The target was a DNA primase/nucleoside triphosphatase C-terminal domain-containing protein from an unclassified Bacillus.

Target sequence: MQTYAEPYISHEIEDFVKRRIGRSSSNKCTGLKLYRTYKSWCSEYNTLPKSRNKFYDSLEKDFKKIRDKKYGIIFLGVRLR

Starting minibinder sequence: MSLIEELIELLIKGKISDKEIERRAKEIVKNSSPEEIKEFIREALRLAKSGIGDVDLYLEALNELVDAMDEMDDNGEYDEAEDLIQDAIEEIDN

In silico complex, binder last:
């Protein structure tokens, strides 16, 4: 994307979490799936996503992060909506 | 033989430790282009779906690559490779 043809809209990671993530004690989601969804959300609003590490750091404030040998980074208590 | 080809051979044989997979994944990310990493992912998926080697070792190697790329990447350079890994894991797991 080399130009800003549409109005700039700033979307923070916190806004993504509020809009697309629900708390659910029985659910979990991989970091890869969460970040891909976050990138798509940013693209919808013509904003540049922050790096994966910054995205994970922000999510860790609210959700427990674990590392699974077979499935990689997983956030517990998270449901995508 | 490339780092990627060496890891693939070890995964096929199934005689490789968790620590050695981790070490080799870090070397691959340090020394390979994102395009070469995507080729590894496609080959690992092909082998896993063909029943060649131990599926769990392919999954482990893919996730060690994610960890290594996450450690190095602040610019989204590896985003396509990581998306491809997610797709591959979902195909293998189903």
């Amino acid at each position: 994307m080399q130009t800003y043809a549409e109005p700039y809209i700033s979307h923070e990671i916190e806004d993504f979490v509020k809009r697309r993530i629900g708390r659910s004690s029985s659910n979990k989601c991989t970091g890869l799936k969460l970040y891909r969804t976050y990138k798509s959300w940013c693209s919808e609003y013509n904003t540049l996503p922050k790096s994966r590490n910054k995205f994970y750091d922000s999510l860790e404030k609210d959700f427990k992060k674990i590392r699974d040998k077979k499935y990689g980074i997983i956030f517990l208590g998270v449901r995508l909506r | 033989m490339s780092l990627i080809e060496e890891l693939i051979e070890l995964l096929i044989k199934g005689k490789i430790s968790d620590k050695e997979i981790e070490r080799r994944a870090k070397e691959i990310v340090k020394n390979s282009s994102p395009e070469e990493i995507k080729e590894f992912i496609r080959e690992a998926l092909r082998l896993a779906k063909s029943g060649i080697g131990d599926v769990d070792l392919y999954l482990e190697a893919l996730n060690e690559l994610v960890d290594a790329m996450d450690e190095m990447d602040d610019n989204g350079e590896y985003d396509e490779a990581e998306d491809l890994i997610q797709d591959a894991i979902e195909e293998i797991d189903n």

All structures and binding effects described here were predicted by computation, not measured.

The first mutant combined K38E, at a helix 3 site with no steady target contact, and E82Q, at a helix 5 glutamate that formed a salt bridge with target Arg52. It was predicted to lose much of its affinity. No reliable complex was obtained. Neutralizing the partner of Arg52 was a plausible cause, although the mutations were not separated.

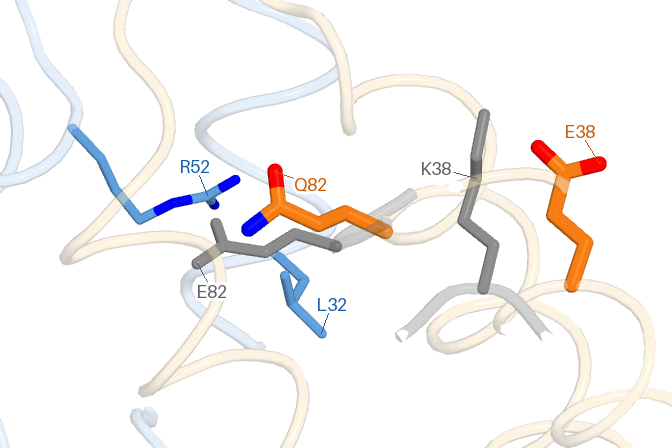
E82Q and K38E with target Leu32 and Arg52, showing old side chains in gray, new ones in orange and target residues in blue. The close-ups each come from a single predicted structure, whose polar contacts are dashed; some don't hold up in repeat predictions, and the text doesn't count them.

D18T and D83S replaced aspartates that paired with target Lys69 (from helix 2) and with target Arg36 and Lys39 (from helix 5), respectively. Introduced together, they were a setback for predicted binding. The binder's placement became uncertain, possibly because neither hydroxyl side chain could offset the target's positive charge.

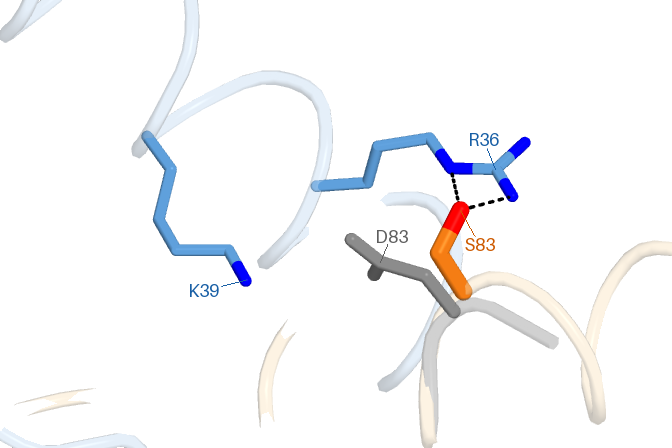
D83S with target Arg36 and Lys39.

Q86E altered a helix 5 glutamine lying against target Leu32, Lys33 and Arg36. The computed verdict was essentially no change, and the parent sequence was retained. Glutamate still touched Leu32 and Lys33 and formed a salt bridge with Arg36, which may have added little because binder Asp83 and Asp87 already paired with that arginine.

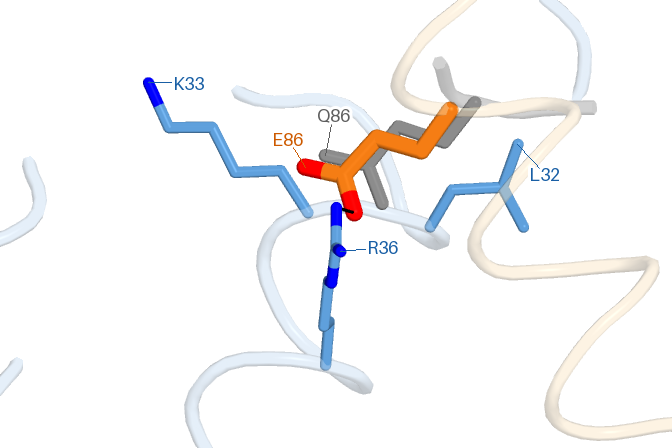
Q86E with target Leu32, Lys33 and Arg36.

D18L replaced only the aspartate that paired with target Lys69. Modelled binding worsened. No dependable pose emerged, and either the lost charge or the added hydrophobic bulk beside the lysine could have been responsible.

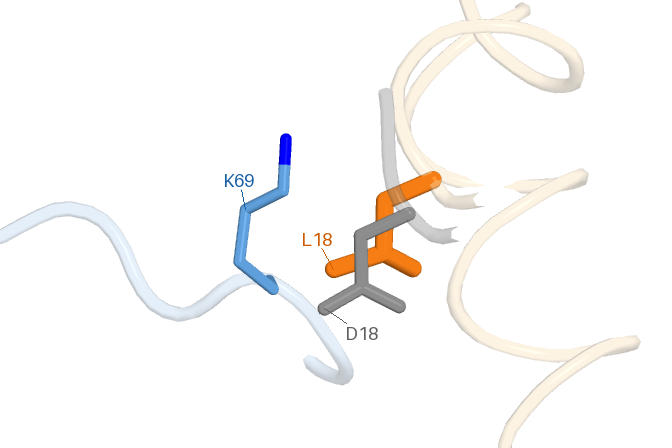
D18L with target Lys69.

N63D changed a helix 4 asparagine that hydrogen-bonded to the backbone of target Lys70 and Gly72 and rested against Tyr71 and Gly72. With this mutation, predicted affinity fell sharply. The complex could not be modelled reliably. Aspartate has nearly the same shape but cannot donate a hydrogen bond, suggesting that this target loop needed the amide.

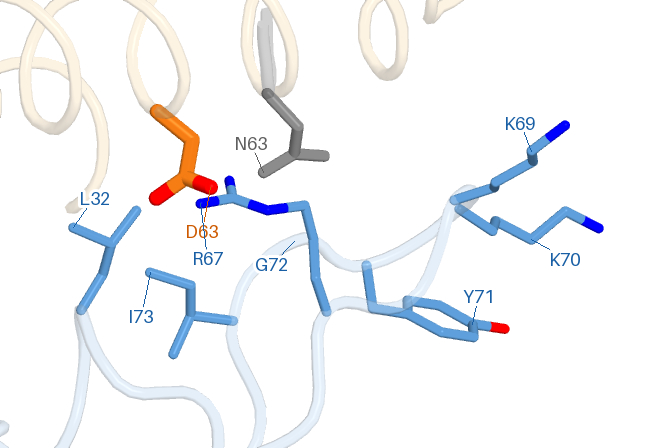
N63D with target residues including Lys70, Tyr71 and Gly72.

N63H, D67W, D70Q and I89Y were combined next. In the parent sequence, Asn63 held the target loop, Asp67 paired with target Arg67, Asp70 bound target Arg52 and Asn53, and Ile89 lay against target Tyr71. The mutant was expected to bind far more weakly. It had no well-defined pose, perhaps because two salt bridges were removed while bulky rings crowded the interface.

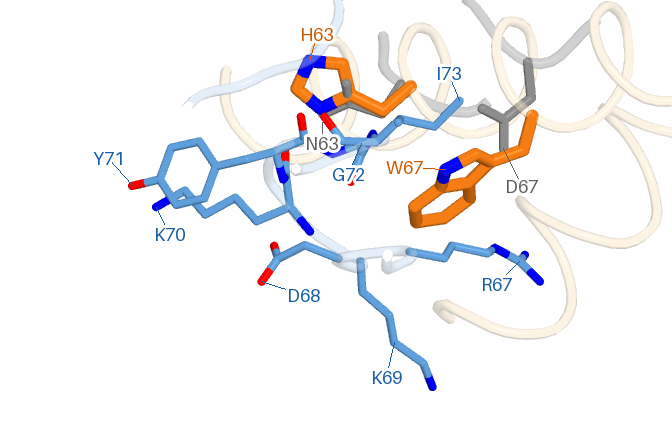
N63H and D67W with target Arg67 through Ile73.

D18S, L62I, E82Q and Q86E changed, respectively, the partner of target Lys69, a helix 4 leucine without steady target contact, a partner of target Arg52 and the glutamine beside target Arg36. The set was a predicted setback for binding. The binding mode was unresolved. Since Q86E alone had been neutral, suspicion fell on the other three without singling one out.

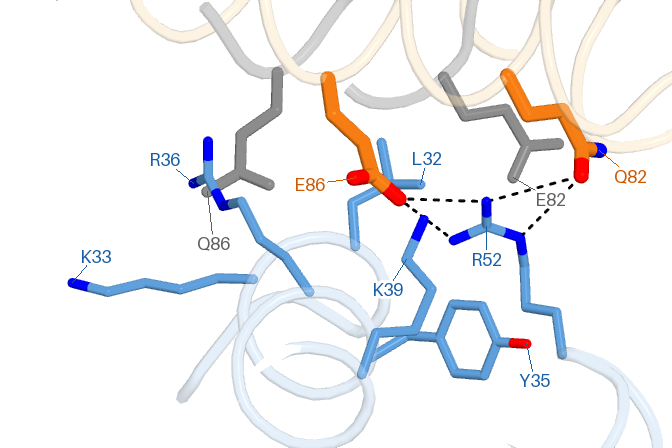
Q86E and E82Q with target residues including Lys33, Arg36 and Arg52.

D67E lengthened the acid paired with target Arg67, and I89P replaced the helix 5 isoleucine against target Tyr71. The computed verdict was impairment. No trustworthy complex resulted; proline may have distorted the helix, but the glutamate could also have contributed.

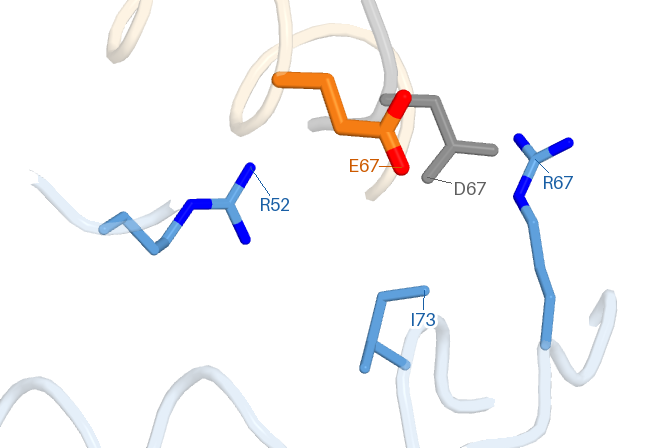
D67E with target Arg52, Arg67 and Ile73.

D67E was then examined alone at the same salt bridge with target Arg67. Predicted binding worsened, so the proline was not needed for a loss. The pose was again uncertain. As the charge was preserved, this helix 4 site probably required the shorter reach of aspartate.

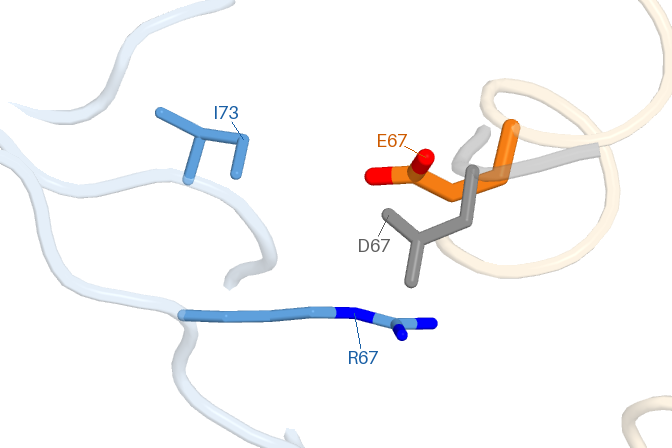
D67E with target Arg67 and Ile73.

L59M changed a helix 4 leucine against target Lys70, and Q86H changed the glutamine against target Leu32, Lys33 and Arg36. With this pair, predicted affinity rose, and the mutant became the parent sequence. Methionine reached Tyr71 as well as Lys70, while histidine kept the earlier packing and added a hydrogen bond to Arg36. The flexible thioether and the polar ring may each have fitted better, but their effects were not isolated.

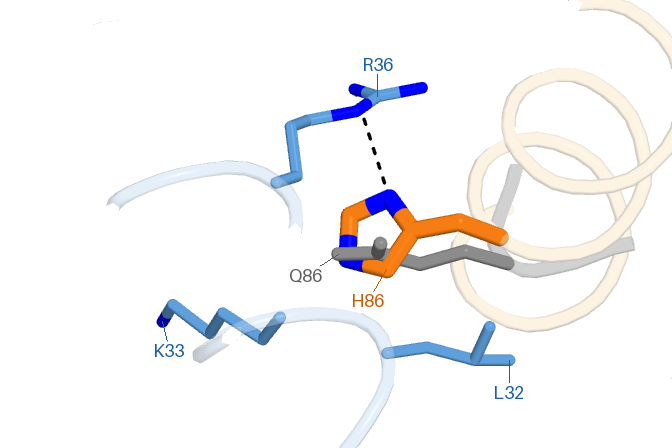
Q86H with target Leu32, Lys33 and Arg36.

E22K reversed a charge in helix 2 that had no steady target contact. The mutant was predicted to gain affinity and was carried forward. The lysine made no lasting contact either, and binder His86 lost its hydrogen bond to target Arg36, so the contacts did not explain the gain.

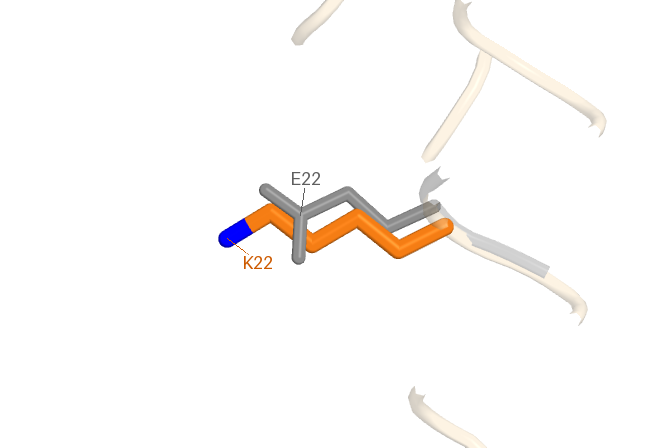
E22K, with no target residue close enough to be drawn.

E35S, at a noncontacting helix 3 site, was paired with E82Q, at the glutamate that packed and paired with target Arg52. Introduced into the parent sequence, they were a setback for computed binding. Binder Gln82 still lay against Arg52 and hydrogen-bonded to it, but a neutral amide was probably a poor substitute for the salt bridge.

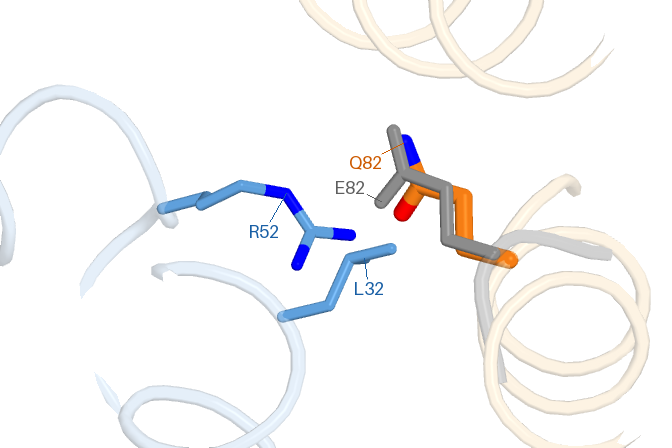
E82Q with target Leu32 and Arg52.

K13S in helix 1 and E39S and A44L in helix 3, all without steady target contacts, accompanied E82Q at the Arg52 salt bridge. The predicted verdict was impairment. Binder Gln82 only grazed target Leu32 and Arg52. At target Arg36, binder His86 regained its hydrogen bond, but Asp83 lost a salt bridge and a backbone hydrogen bond. Weaker charge pairing along helix 5 was a likely contributor.

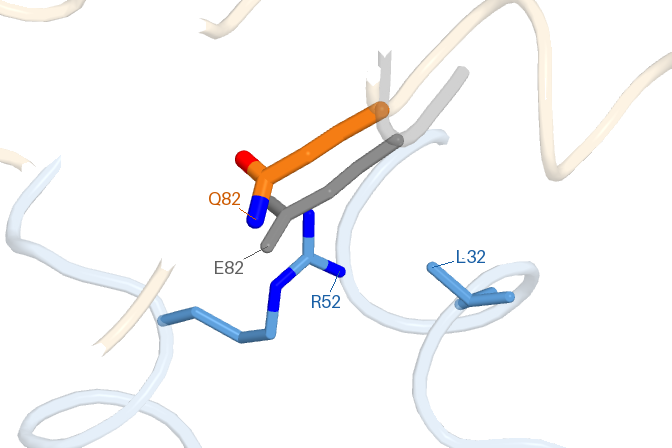
E82Q with target Leu32 and Arg52.

D70R replaced the helix 4 aspartate that paired with target Arg52 and made a backbone hydrogen bond to Asn53, while E90A removed a helix 5 glutamate that brushed target Lys33. Modelled binding worsened greatly. No credible pose was found, and repulsion between the new arginine and target Arg52 was the likelier of the possible causes.

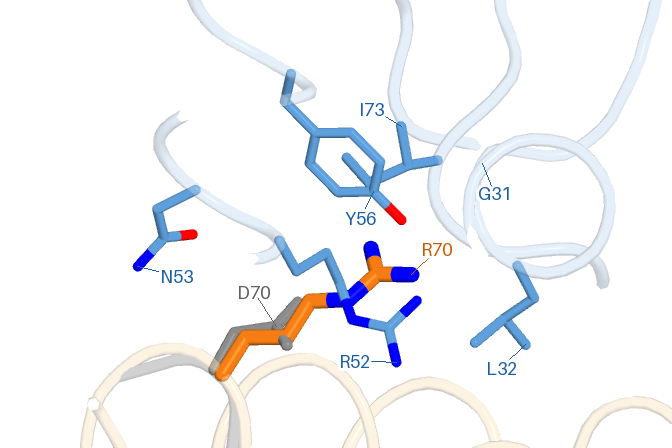
D70R, laid onto the parent sequence's pose, with target residues including Arg52, Asn53 and Tyr56.

I85A shortened a helix 5 isoleucine that made only marginal contact with target Leu32. With it, predicted affinity fell steeply. Alanine had no steady target contact, and binder Asp83 lost its salt bridge and backbone hydrogen bond to target Arg36. The isoleucine may have mattered chiefly by holding helix 5 in position.

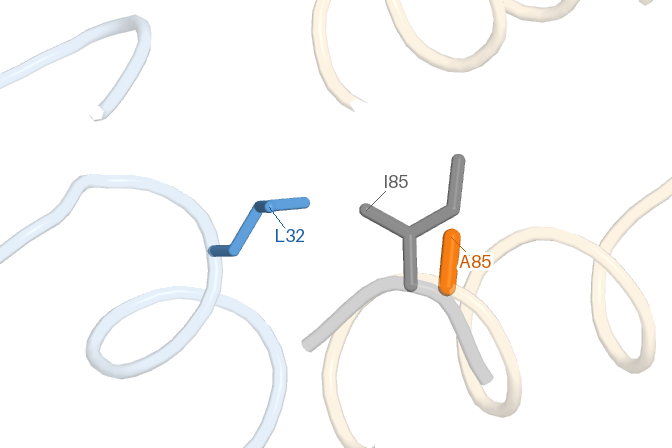
I85A with target Leu32.

M59R, D74K, E82Q and H86E changed, respectively, the methionine against target Lys70 and Tyr71, a loop aspartate without steady contact, a partner of target Arg52 and the histidine against target Leu32, Lys33 and Arg36. The mutant was predicted to lose affinity by a wide margin. Its placement was unreliable, plausibly because it brought new positive charges to a basic surface and removed a salt bridge.

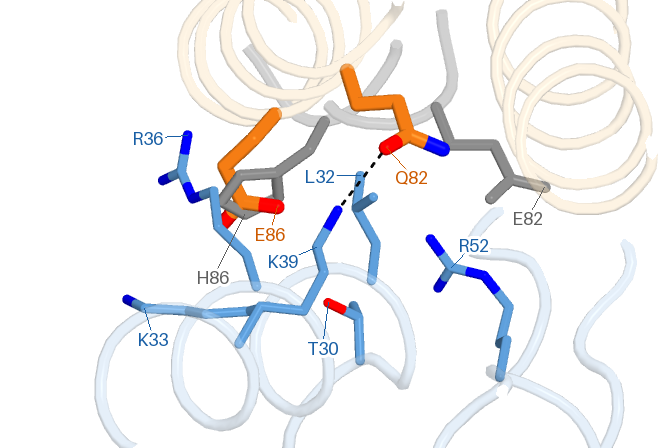
H86E and E82Q with target residues including Lys33, Arg36 and Arg52.

K13S and E35S, in helices 1 and 3, were combined with I16V and N94Q, in loops; none of these positions touched the target steadily. The set was a predicted improvement and became the parent sequence. The new residues also lacked steady contacts, though binder His86 recovered its hydrogen bond to target Arg36, so any effect was presumably indirect. Tolerance of both serines here strengthened the case against E82Q in the earlier mutants containing them.

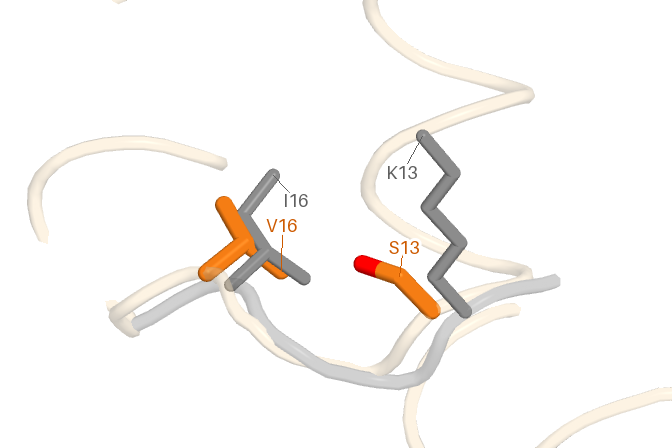
K13S and I16V, with no target residue close enough to be drawn.

D18S removed the aspartate paired with target Lys69, and V55P changed a noncontacting valine in helix 4. The computed verdict was improvement, and both were kept. Binder Ser18 scarcely reached Lys69 and Pro55 made no steady contact, but Asp93 gained a salt bridge with target Lys70. Proline may have stiffened the start of the helix, although neither mutation was tested alone. The Lys69 salt bridge appeared dispensable in this background.

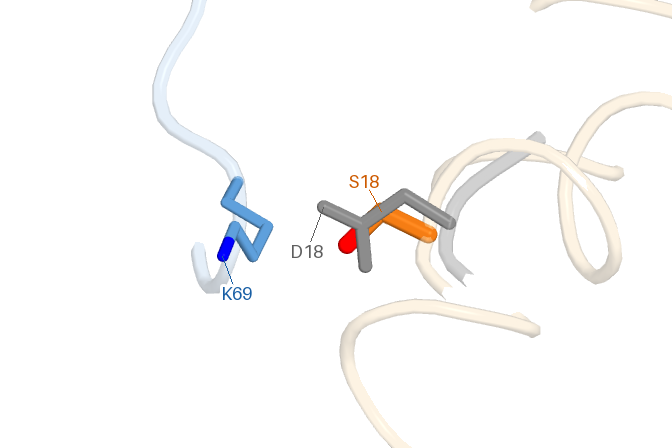
D18S with target Lys69.

This mutant was the best overall, with a confidently modelled interface and far better predicted binding than the starting design. It carried K13S, I16V, D18S, E22K, E35S, V55P, L59M, Q86H and N94Q.

Final sequence: MSLIEELIELLISGKVSSKEIKRRAKEIVKNSSPSEIKEFIREALRLAKSGIGDPDLYMEALNELVDAMDEMDDNGEYDEAEDLIHDAIEEIDQ

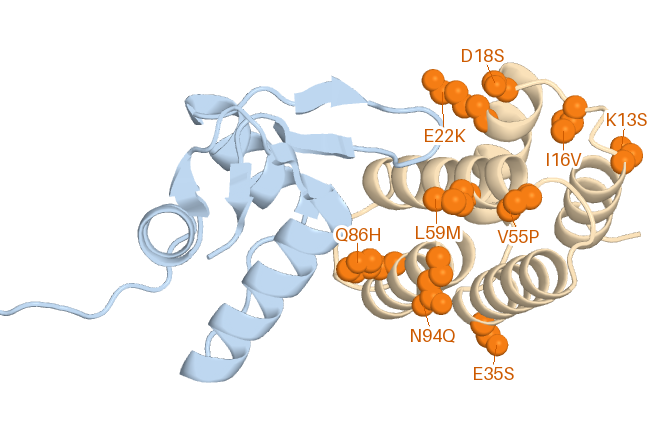
The final complex, with the target in pale blue, the binder in pale orange and side chains that differ from the start as orange spheres.

The predictions favored acidic side chains on binder helices 4 and 5, matched to the target's basic residues. Glu64 and Asp67 met target Arg67, Asp70 and Glu82 met target Arg52, Asp83 met target Lys39, Asp87 met target Arg36, and Asp56 and Asp93 met target Lys70. The target's Lys70 to Gly72 loop was best served by a neutral amide at binder position 63, with Met59 and Asp93 against Tyr71. Binder Val66 and His86 covered target Leu32, and position 85 preferred a bulky hydrophobic residue to alanine.

The single mutations to avoid were N63D, D67E, I85A and D18L, although serine at position 18 was accommodated alongside Pro55. Neutralizing Glu82 and placing arginine at binder position 59 or 70 were also disfavored, on evidence from combined mutations only. Overall, the models rewarded well-placed charges and well-supported helices more than added negative charge alone.